# Nanobody mutations at a charged and aromatic site on a Trm112 family protein

This site poses a problem of mixed chemistry. Glutamates, lysines and arginines lie among tyrosines and strand backbone, so a binder has to accommodate both signs of charge while covering nonpolar surface. The target is a Trm112 family protein, or possibly one domain of it, from the TACK group, and the binder is a 115-residue nanobody.

Target sequence: MKYRLINFLICPSCKAYPLELKAFRVEHFKNRVFKLKPCDLYCGYEEKYVKDIGEENLKCSECIKYEIIDGYLRCSKCGEWYPIVNGIVIMHIGDMRPKKVIKEFIEKYRDRIPSELIEKELARY

Starting nanobody: EVQLVESGGGLVQTGDSLRLSCAASGSIYDFSAEAWFRQAPGKQRELVARVRQPGPIDYADFAKVRFTISRDTAKQTVYLQMSSLRPEDTAVYYCAVRDFGKWYWGQGTQVTVSS

Folding the sequences together gives this model.
């Protein structure tokens, strides 16, 4: 997952924006070149709205060089969480959540995940 | 709860070096970033440097060459090494930690650079 993906995501449960990132593993791809339009609403790299930074002050050429491999997104409104596993964010809700994948992710990162999120997730099973 | 205590500020001369320290009581691993900010009289608080957990280190343009942020995870301490200090570096320097889109601040330490 790239930081810029946060610009396009709303909470699938409650529609709140933006989702908040906690990264566990980030990889650096120094040779990536930014060839896209800058984010138009929210800068996931600076964790600020674009209007508060100014479009000319965005660091998209540095932002693109990083990939979030493991971590999660959390909704500040409803408290729901969305694991990032091997670079892919799991945006499923309810019974569509991949239980085996999320359980294995919890086992890997148990000491980095708030216990209330773990308990809530495991109680779904 | 985390509490942040800055130290190492003071009065120095142009060209001097200072090392600011920030001691955190609590788990530093619970935060997505640690940072130093500064606020000069009559100005807005501005980022000096940020270290992400994990991720890139960011410096303000004025800090890129002269300042270094570092972390001692074992001591739960964040440092700002400042070199070649100038009168325009005079400010209150704040240690900060980031959790879910919000900064939590220390009390600040005064740095004054005389000509």
């Amino acid at each position: 997952m790239k930081y810029r993906l946060i610009n396009f995501l709303i909470c699938p449960s409650c529609k709140a924006y933006p989702l908040e990132l906690k990264a566990f593993r980030v990889e650096h791809f120094k040779n990536r070149v930014f060839k896209l339009k800058p984010c138009d609403l929210y800068c996931g790299y600076e964790e600020k709205y674009v209007k508060d930074i100014g479009e000319e002050n965005l660091k998209c050429s540095e932002c693109i060089k990083y990939e979030i491999i493991d971590g999660y997104l959390r909704c500040s409104k409803c408290g729901e969480w969305y694991p990032i596993v091997n670079g892919i964010v799991i945006m499923h809700i309810g019974d569509m959540r991949p239980k085996k994948v999320i359980k294995e992710f919890i086992e890997k990162y148990r000491d980095r995940i708030p216990s209330e999120l773990i308990e809530k997730e495991l109680a779904r099973y | 709860e985390v509490q942040l205590v800055e130290s190492g500020g003071g009065l120095v001369q142009t060209g001097d070096s200072l090392r600011l320290s920030c001691a955190a009581s609590g788990s530093i691993y619970d935060f997505s970033a640690e940072a130093w900010f500064r606020q000069a009289p009559g100005k807005q608080r501005e980022l000096v440097a940020r270290v992400r957990q994990p991720g890139p280190i960011d410096y303000a343009d004025f800090a890129k060459v002269r300042f270094t942020i570092s972390r001692d995870t074992a001591k739960q301490t964040v440092y700002l090494q400042m070199s070649s200090l100038r009168p325009e570096d005079t400010a209150v320097y704040y240690c900060a930690v980031r959790d879910f889109g919000k900064w939590y601040w220390g009390q600040g330490t005064q740095v004054t650079v005389s000509s």

All structures and outcomes here are computational predictions, not measurements. Residues are numbered sequentially along each chain, without an antibody numbering scheme, and mutations always refer to the binder.

## Polar contacts of the binding loops

The first mutant combines R52Y and Q53F in CDR2. R52 lies against target Y45 and hydrogen-bonds to its backbone, while Q53 only grazes target A23 and R112. This variant is expected to bind far more weakly than the starting design. It has no reliable pose, so the loss cannot be traced to either aromatic ring.

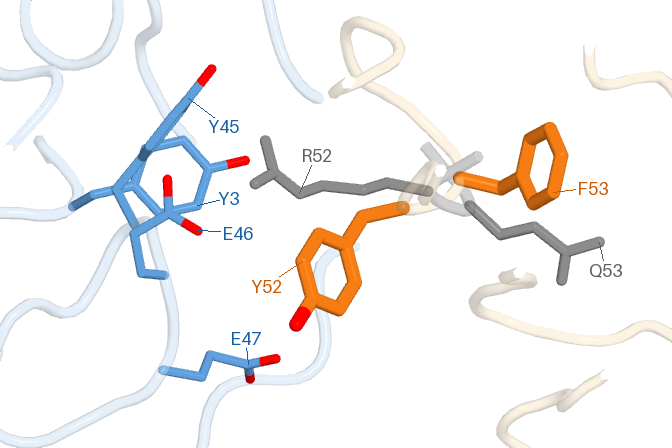
R52Y and Q53F on the earlier design's pose, with old side chains in gray, new ones in orange, and target Y3, Y45, E46 and E47 in blue. Only one of the repeated predictions is pictured each time, with dashes for its possible hydrogen bonds; the description keeps to bonds found in a majority of the models.

The next pairs Q53N with D99F, which removes a CDR3 salt bridge to target K22. Probably, the pair leaves predicted binding about as tight as before. N53 stays at the margin, F99 finds no steady partner, and binder F100 loses contact with K22. Binder D30 now forms a salt bridge with that lysine, which may compensate. The starting design is retained.

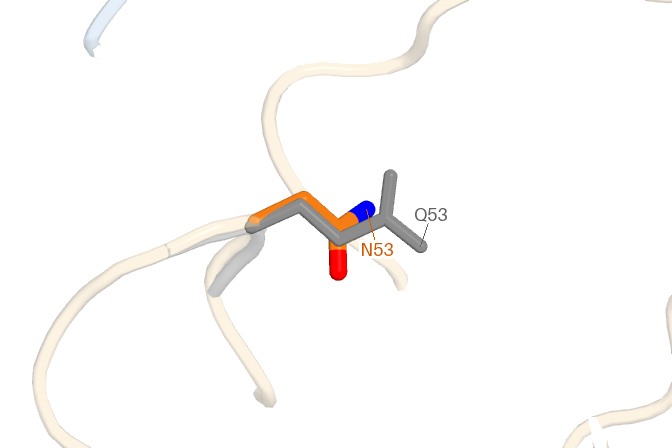
Q53N, with no target residue near enough to be drawn.

D30I and R50N alter a residue with a backbone hydrogen bond to target K22 and one with a salt bridge to target E46. The model suggests that they leave affinity far lower, with no dependable placement of the binder. Lost charge pairing is a plausible cause, although the mutations are not separated.

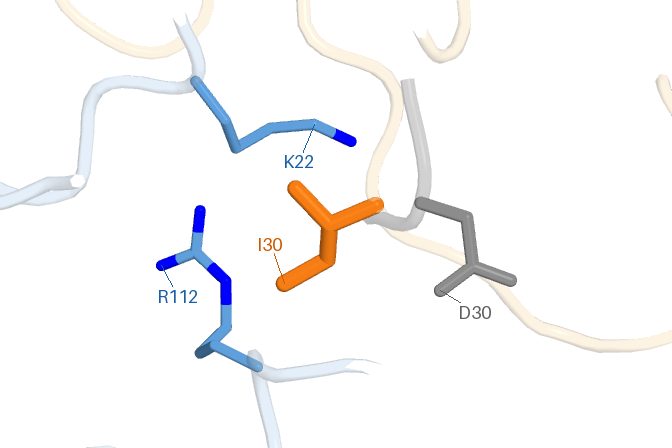
D30I on the earlier design's pose, near target K22 and R112.

## The CDR2 tip and neighboring contacts

P54I replaces a proline that rests on the target strand from A23 to V26. Following this mutation, predicted binding is enhanced, and the mutant becomes the best design so far. The pose shifts: I54 packs against target V26 and Y66 and makes a backbone hydrogen bond to Y45. Binder D30 settles against target K22 and F24, and S32 hydrogen-bonds to target E47, while R52 loses its backbone bond and P56 leaves target Y45 and Y66. A branched hydrocarbon probably suits this nonpolar patch, and replacing proline also frees a backbone NH.

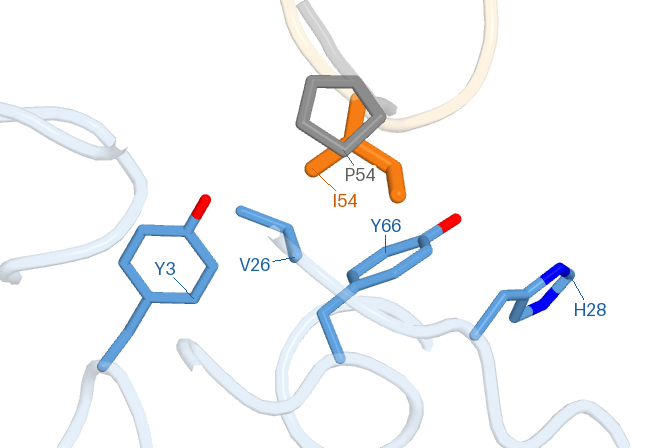
P54I, with the old binder laid onto the new pose, near target Y3, V26, H28 and Y66.

I54V then shortens that side chain, and F100L replaces a ring lying across target E20, L21, K22, Y72 and R74. Predicted affinity for the variant goes up, and both mutations are carried forward. V54 keeps the isoleucine's contacts and adds target Y3, while L100 touches only E20 and K22. Binder G55 gains a backbone hydrogen bond to target Y66 and R98 packs on E47, although D30 and G101 lose backbone bonds. The smaller side chains may let the loops seat better, but neither can be credited alone.

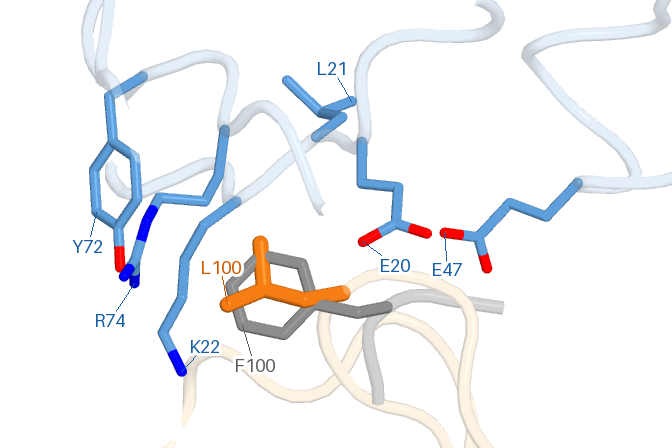
F100L beside target E20, L21, K22, E47, Y72 and R74.

The next mutant carries I28T, E34M, R52K and I57A. I28 brushes target K22, and E34 and I57 have no steady target contact. R52 now lies on target Y45 and pairs with E46, but also sits near the like-charged K59. Swap in these residues and the binder is predicted to be stronger, so all four enter the best design so far.

T28 hydrogen-bonds to target K22 and packs against R112, while K52 keeps only the Y45 contact. M34 and A57 make no lasting contacts. Binder L100 reaches target R74 and G101 forms a backbone bond to E20, whereas V54 loses its bond to Y45 and D58 comes near the like-charged E46. The new threonine contacts and relief of repulsion from K59 may both contribute.

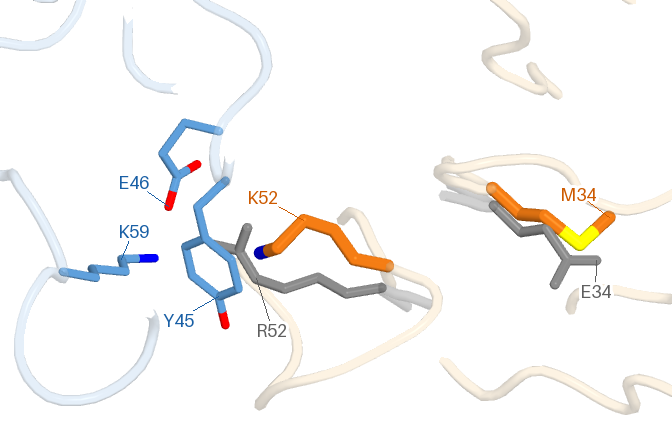
R52K and E34M, with target Y45, E46 and K59.

## Backbone contacts in CDR2 and CDR3

Q53L, G55K, D99Y and G101R are made together. The old residues hydrogen-bond to the backbone of target A23 (Q53), use their own backbone to bond to Y66 (G55) and E20 (G101), and pair with K22 (D99). This variant is expected to bind far more weakly than the best design so far. No credible pose emerges. Long side chains in place of glycines could crowd the interface, but any of the mutations may be responsible.

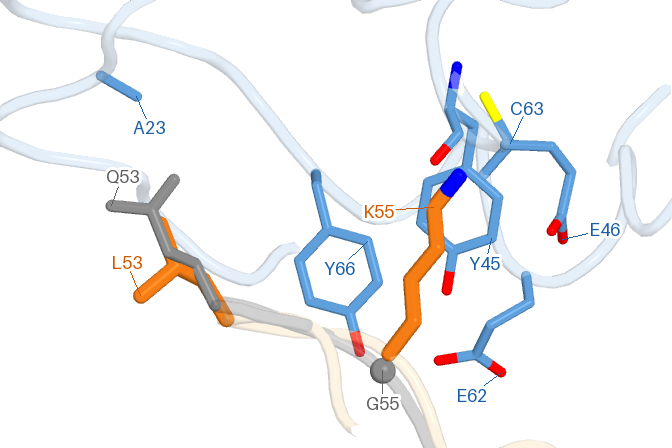
Q53L and G55K on the earlier design's pose, with target A23, Y45, E46, E62, C63 and Y66.

Another mutant combines V54L, G55L, D99E and L100F. These alter the packing on target Y3, V26 and Y66, the backbone bond to Y66, the K22 salt bridge, and the packing on E20, K22 and R74, respectively. In the prediction, they leave the binder holding far less tightly, and its position is uncertain. Every side chain grows, so crowding is a reasonable inference.

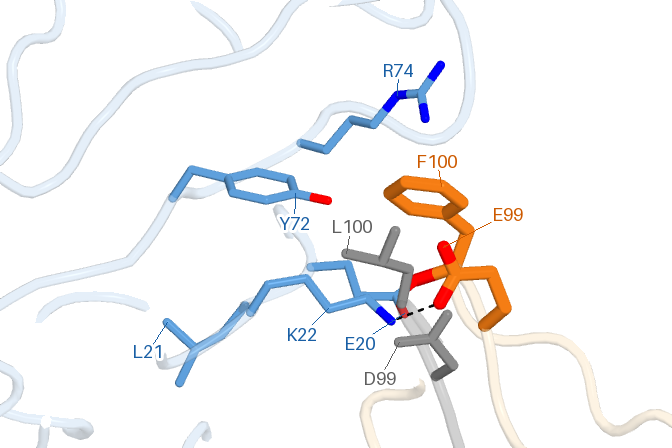
L100F and D99E near target E20, L21, K22, Y72 and R74.

S27F and G55I change a serine that skims target D111 and the glycine bonded to target Y66. The model suggests that affinity ends up far lower, again without a trustworthy pose. G55 is replaced in all three of these mutants, hinting that the loop needs glycine's small size or backbone freedom, though it is never mutated alone.

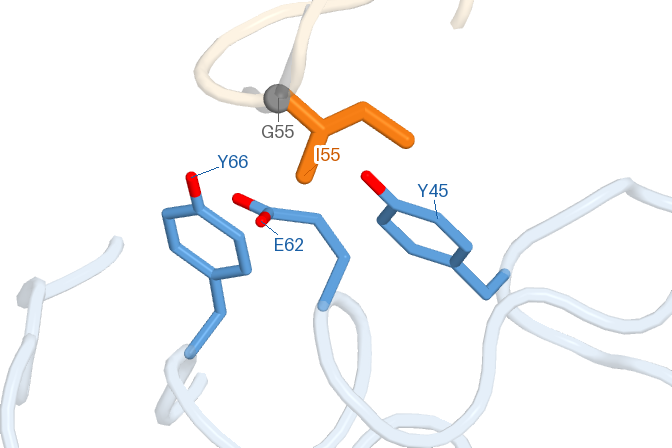
G55I on the earlier design's pose, beside target Y45, E62 and Y66.

## The acidic patch and the CDR1 rim

S32R replaces a serine that hydrogen-bonds to target E47. Following this mutation, predicted binding is essentially unaltered, and serine is kept. R32 forms a salt bridge with E47, bonds to the backbone of target G44 and Y45, and packs against Y3, L21 and E47. The cost of desolvating and ordering an arginine may offset these additions.

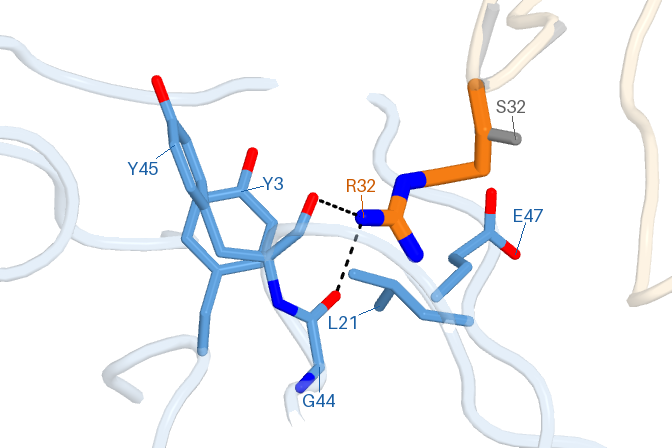
S32R among target Y3, L21, G44, Y45 and E47.

R50G and D99G remove the side chains that form salt bridges with target E46 and K22; R50 also bonds to the E46 backbone. Predicted affinity goes down sharply, and no convincing pose remains. Because D99F is tolerated alongside Q53N in the starting design, suspicion falls more on R50, although the glycines could also loosen the fold.

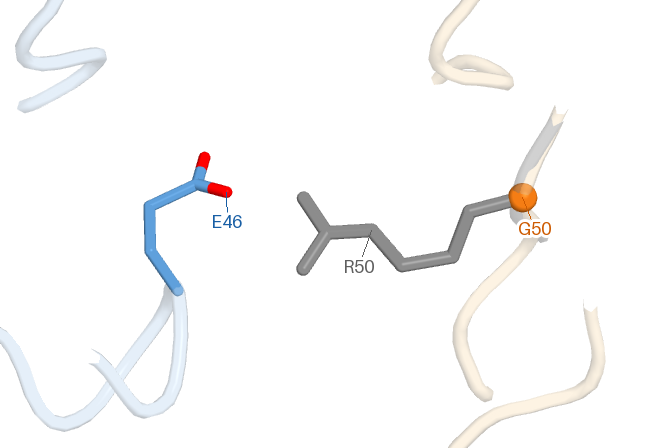
R50G on the earlier design's pose, opposite target E46.

S27R changes only the serine that skims target D111. Swap in arginine and the binder is expected to match the best design so far, which is retained. R27 merely grazes target P114, suggesting that this position is too peripheral for the added charge to matter.

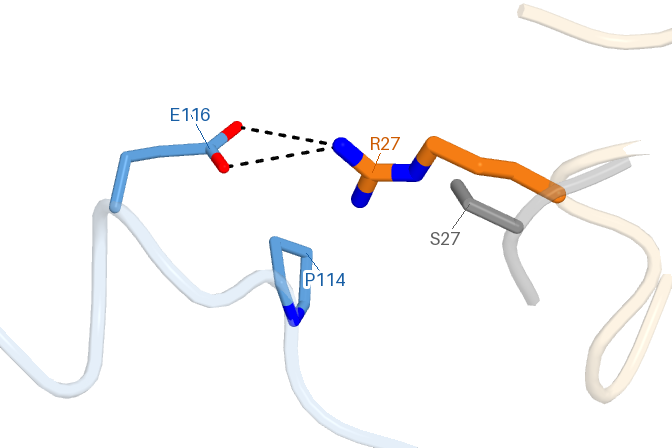
S27R near target P114 and E116.

## Side chains facing target A23 and Y45 to E47

Q53F, now on its own, removes the hydrogen bond to the backbone of target A23. The variant is expected to bind far more weakly than the best design so far. It cannot be placed reliably. With asparagine tolerated earlier and leucine appearing only in a much weaker prediction, the position seems to prefer a polar amide to a bulky hydrophobe.

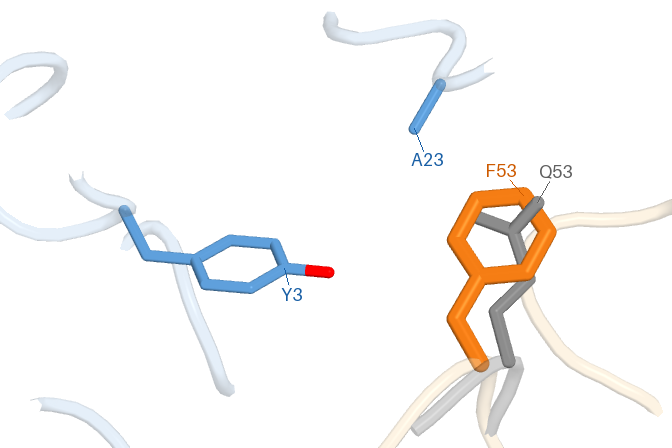
Q53F on the earlier design's pose, with target Y3 and A23.

K52R restores the original arginine in place of the lysine lying on target Y45. This probably leaves modelled binding less tight. R52 keeps that packing and regains the E46 salt bridge, and V54 recovers its backbone bond to Y45, but the arginine again approaches target K59. Repulsion may outweigh the gains, and the reversal supports a contribution from R52K in the earlier combination.

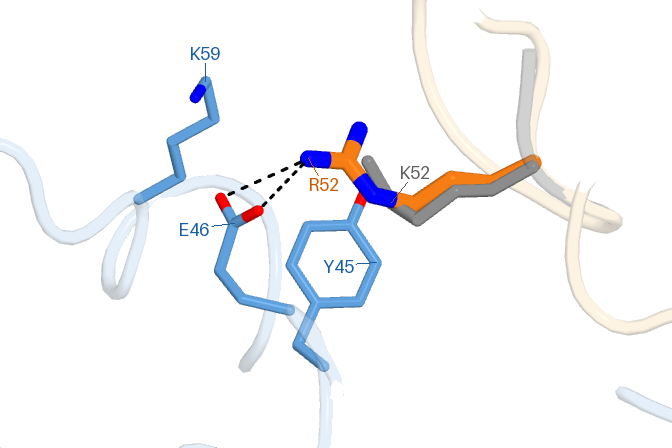
K52R beside target Y45, E46 and K59.

K52F puts a ring in place of the same lysine on target Y45. The model suggests that it leaves affinity lower than with lysine. F52 packs on target E46 instead, V54 regains its Y45 bond, and G101 loses its bond to E20. Repulsion cannot explain a neutral residue's effect, so lysine may offer a slim, flexible fit that neither broad side chain matches.

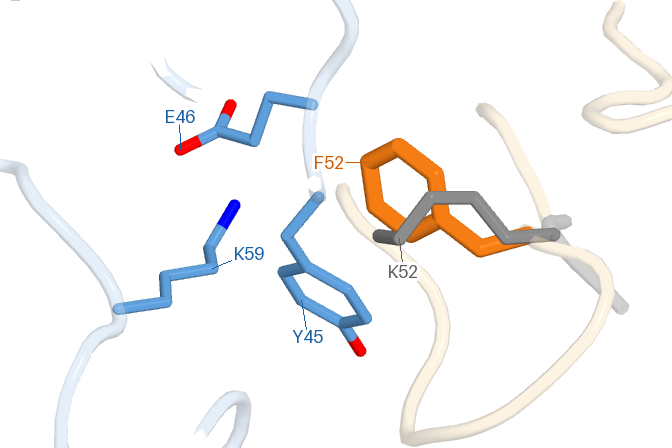
K52F beside target Y45, E46 and K59.

S32D places a carboxylate where serine hydrogen-bonds to target E47. Following this mutation, predicted binding is greatly reduced, and the pose is unresolved. Since both serine and arginine are accommodated, repulsion from E47 is the likely reason.

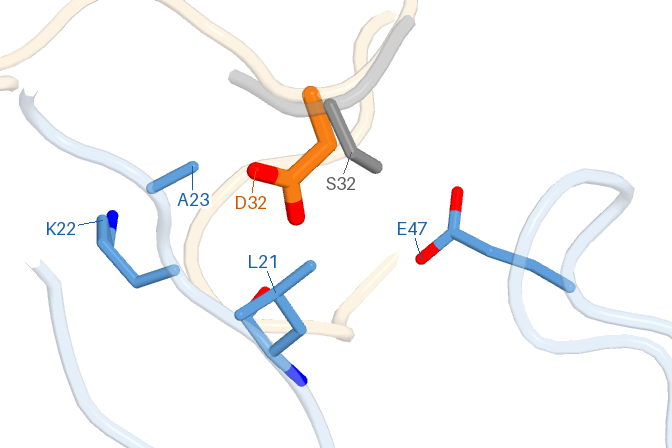
S32D on the earlier design's pose, near target L21, K22, A23 and E47.

## The resulting complex

The best design overall carries I28T, E34M, R52K, P54V, I57A and F100L. It is predicted to bind far better than the starting design, with a confidently modelled interface.

Final nanobody: EVQLVESGGGLVQTGDSLRLSCAASGSTYDFSAMAWFRQAPGKQRELVARVKQVGPADYADFAKVRFTISRDTAKQTVYLQMSSLRPEDTAVYYCAVRDLGKWYWGQGTQVTVSS

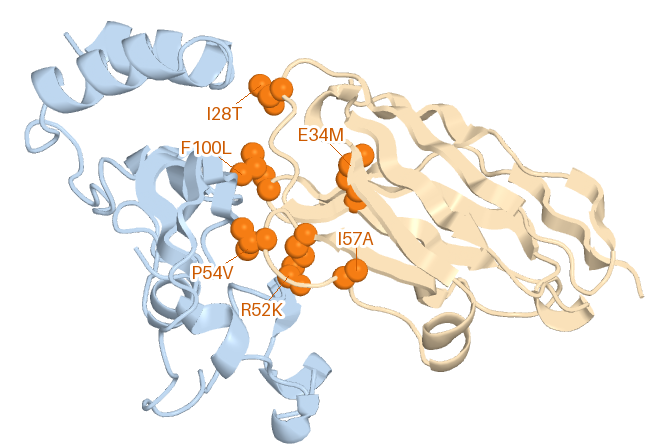
The final complex, with the target in pale blue, the binder in pale orange, and side chains that differ from the start as orange spheres.

## What the target wants from a binder

The predictions favor a compact, branched hydrophobe at binder position 54 against target Y3, V26 and Y66, followed by glycine at 55. They prefer lysine at 52 on target Y45 and a polar amide at 53 beside A23. Target E46 and E47 are met by R50, R98 and a hydrogen-bond donor at 32. Around target K22 and R112, the favored design presents T28, D30 and D99, with L100 and G101 against E20. Apart from positions 32, 52, 53 and 54, these preferences rest on combined mutations or on contacts alone.

The predictions argue against an acid at 32, phenylalanine at 53, and arginine or phenylalanine at 52, and less directly against replacing R50 or G55. Arginine at 27 or 32 brings no clear predicted gain, even where it adds contacts.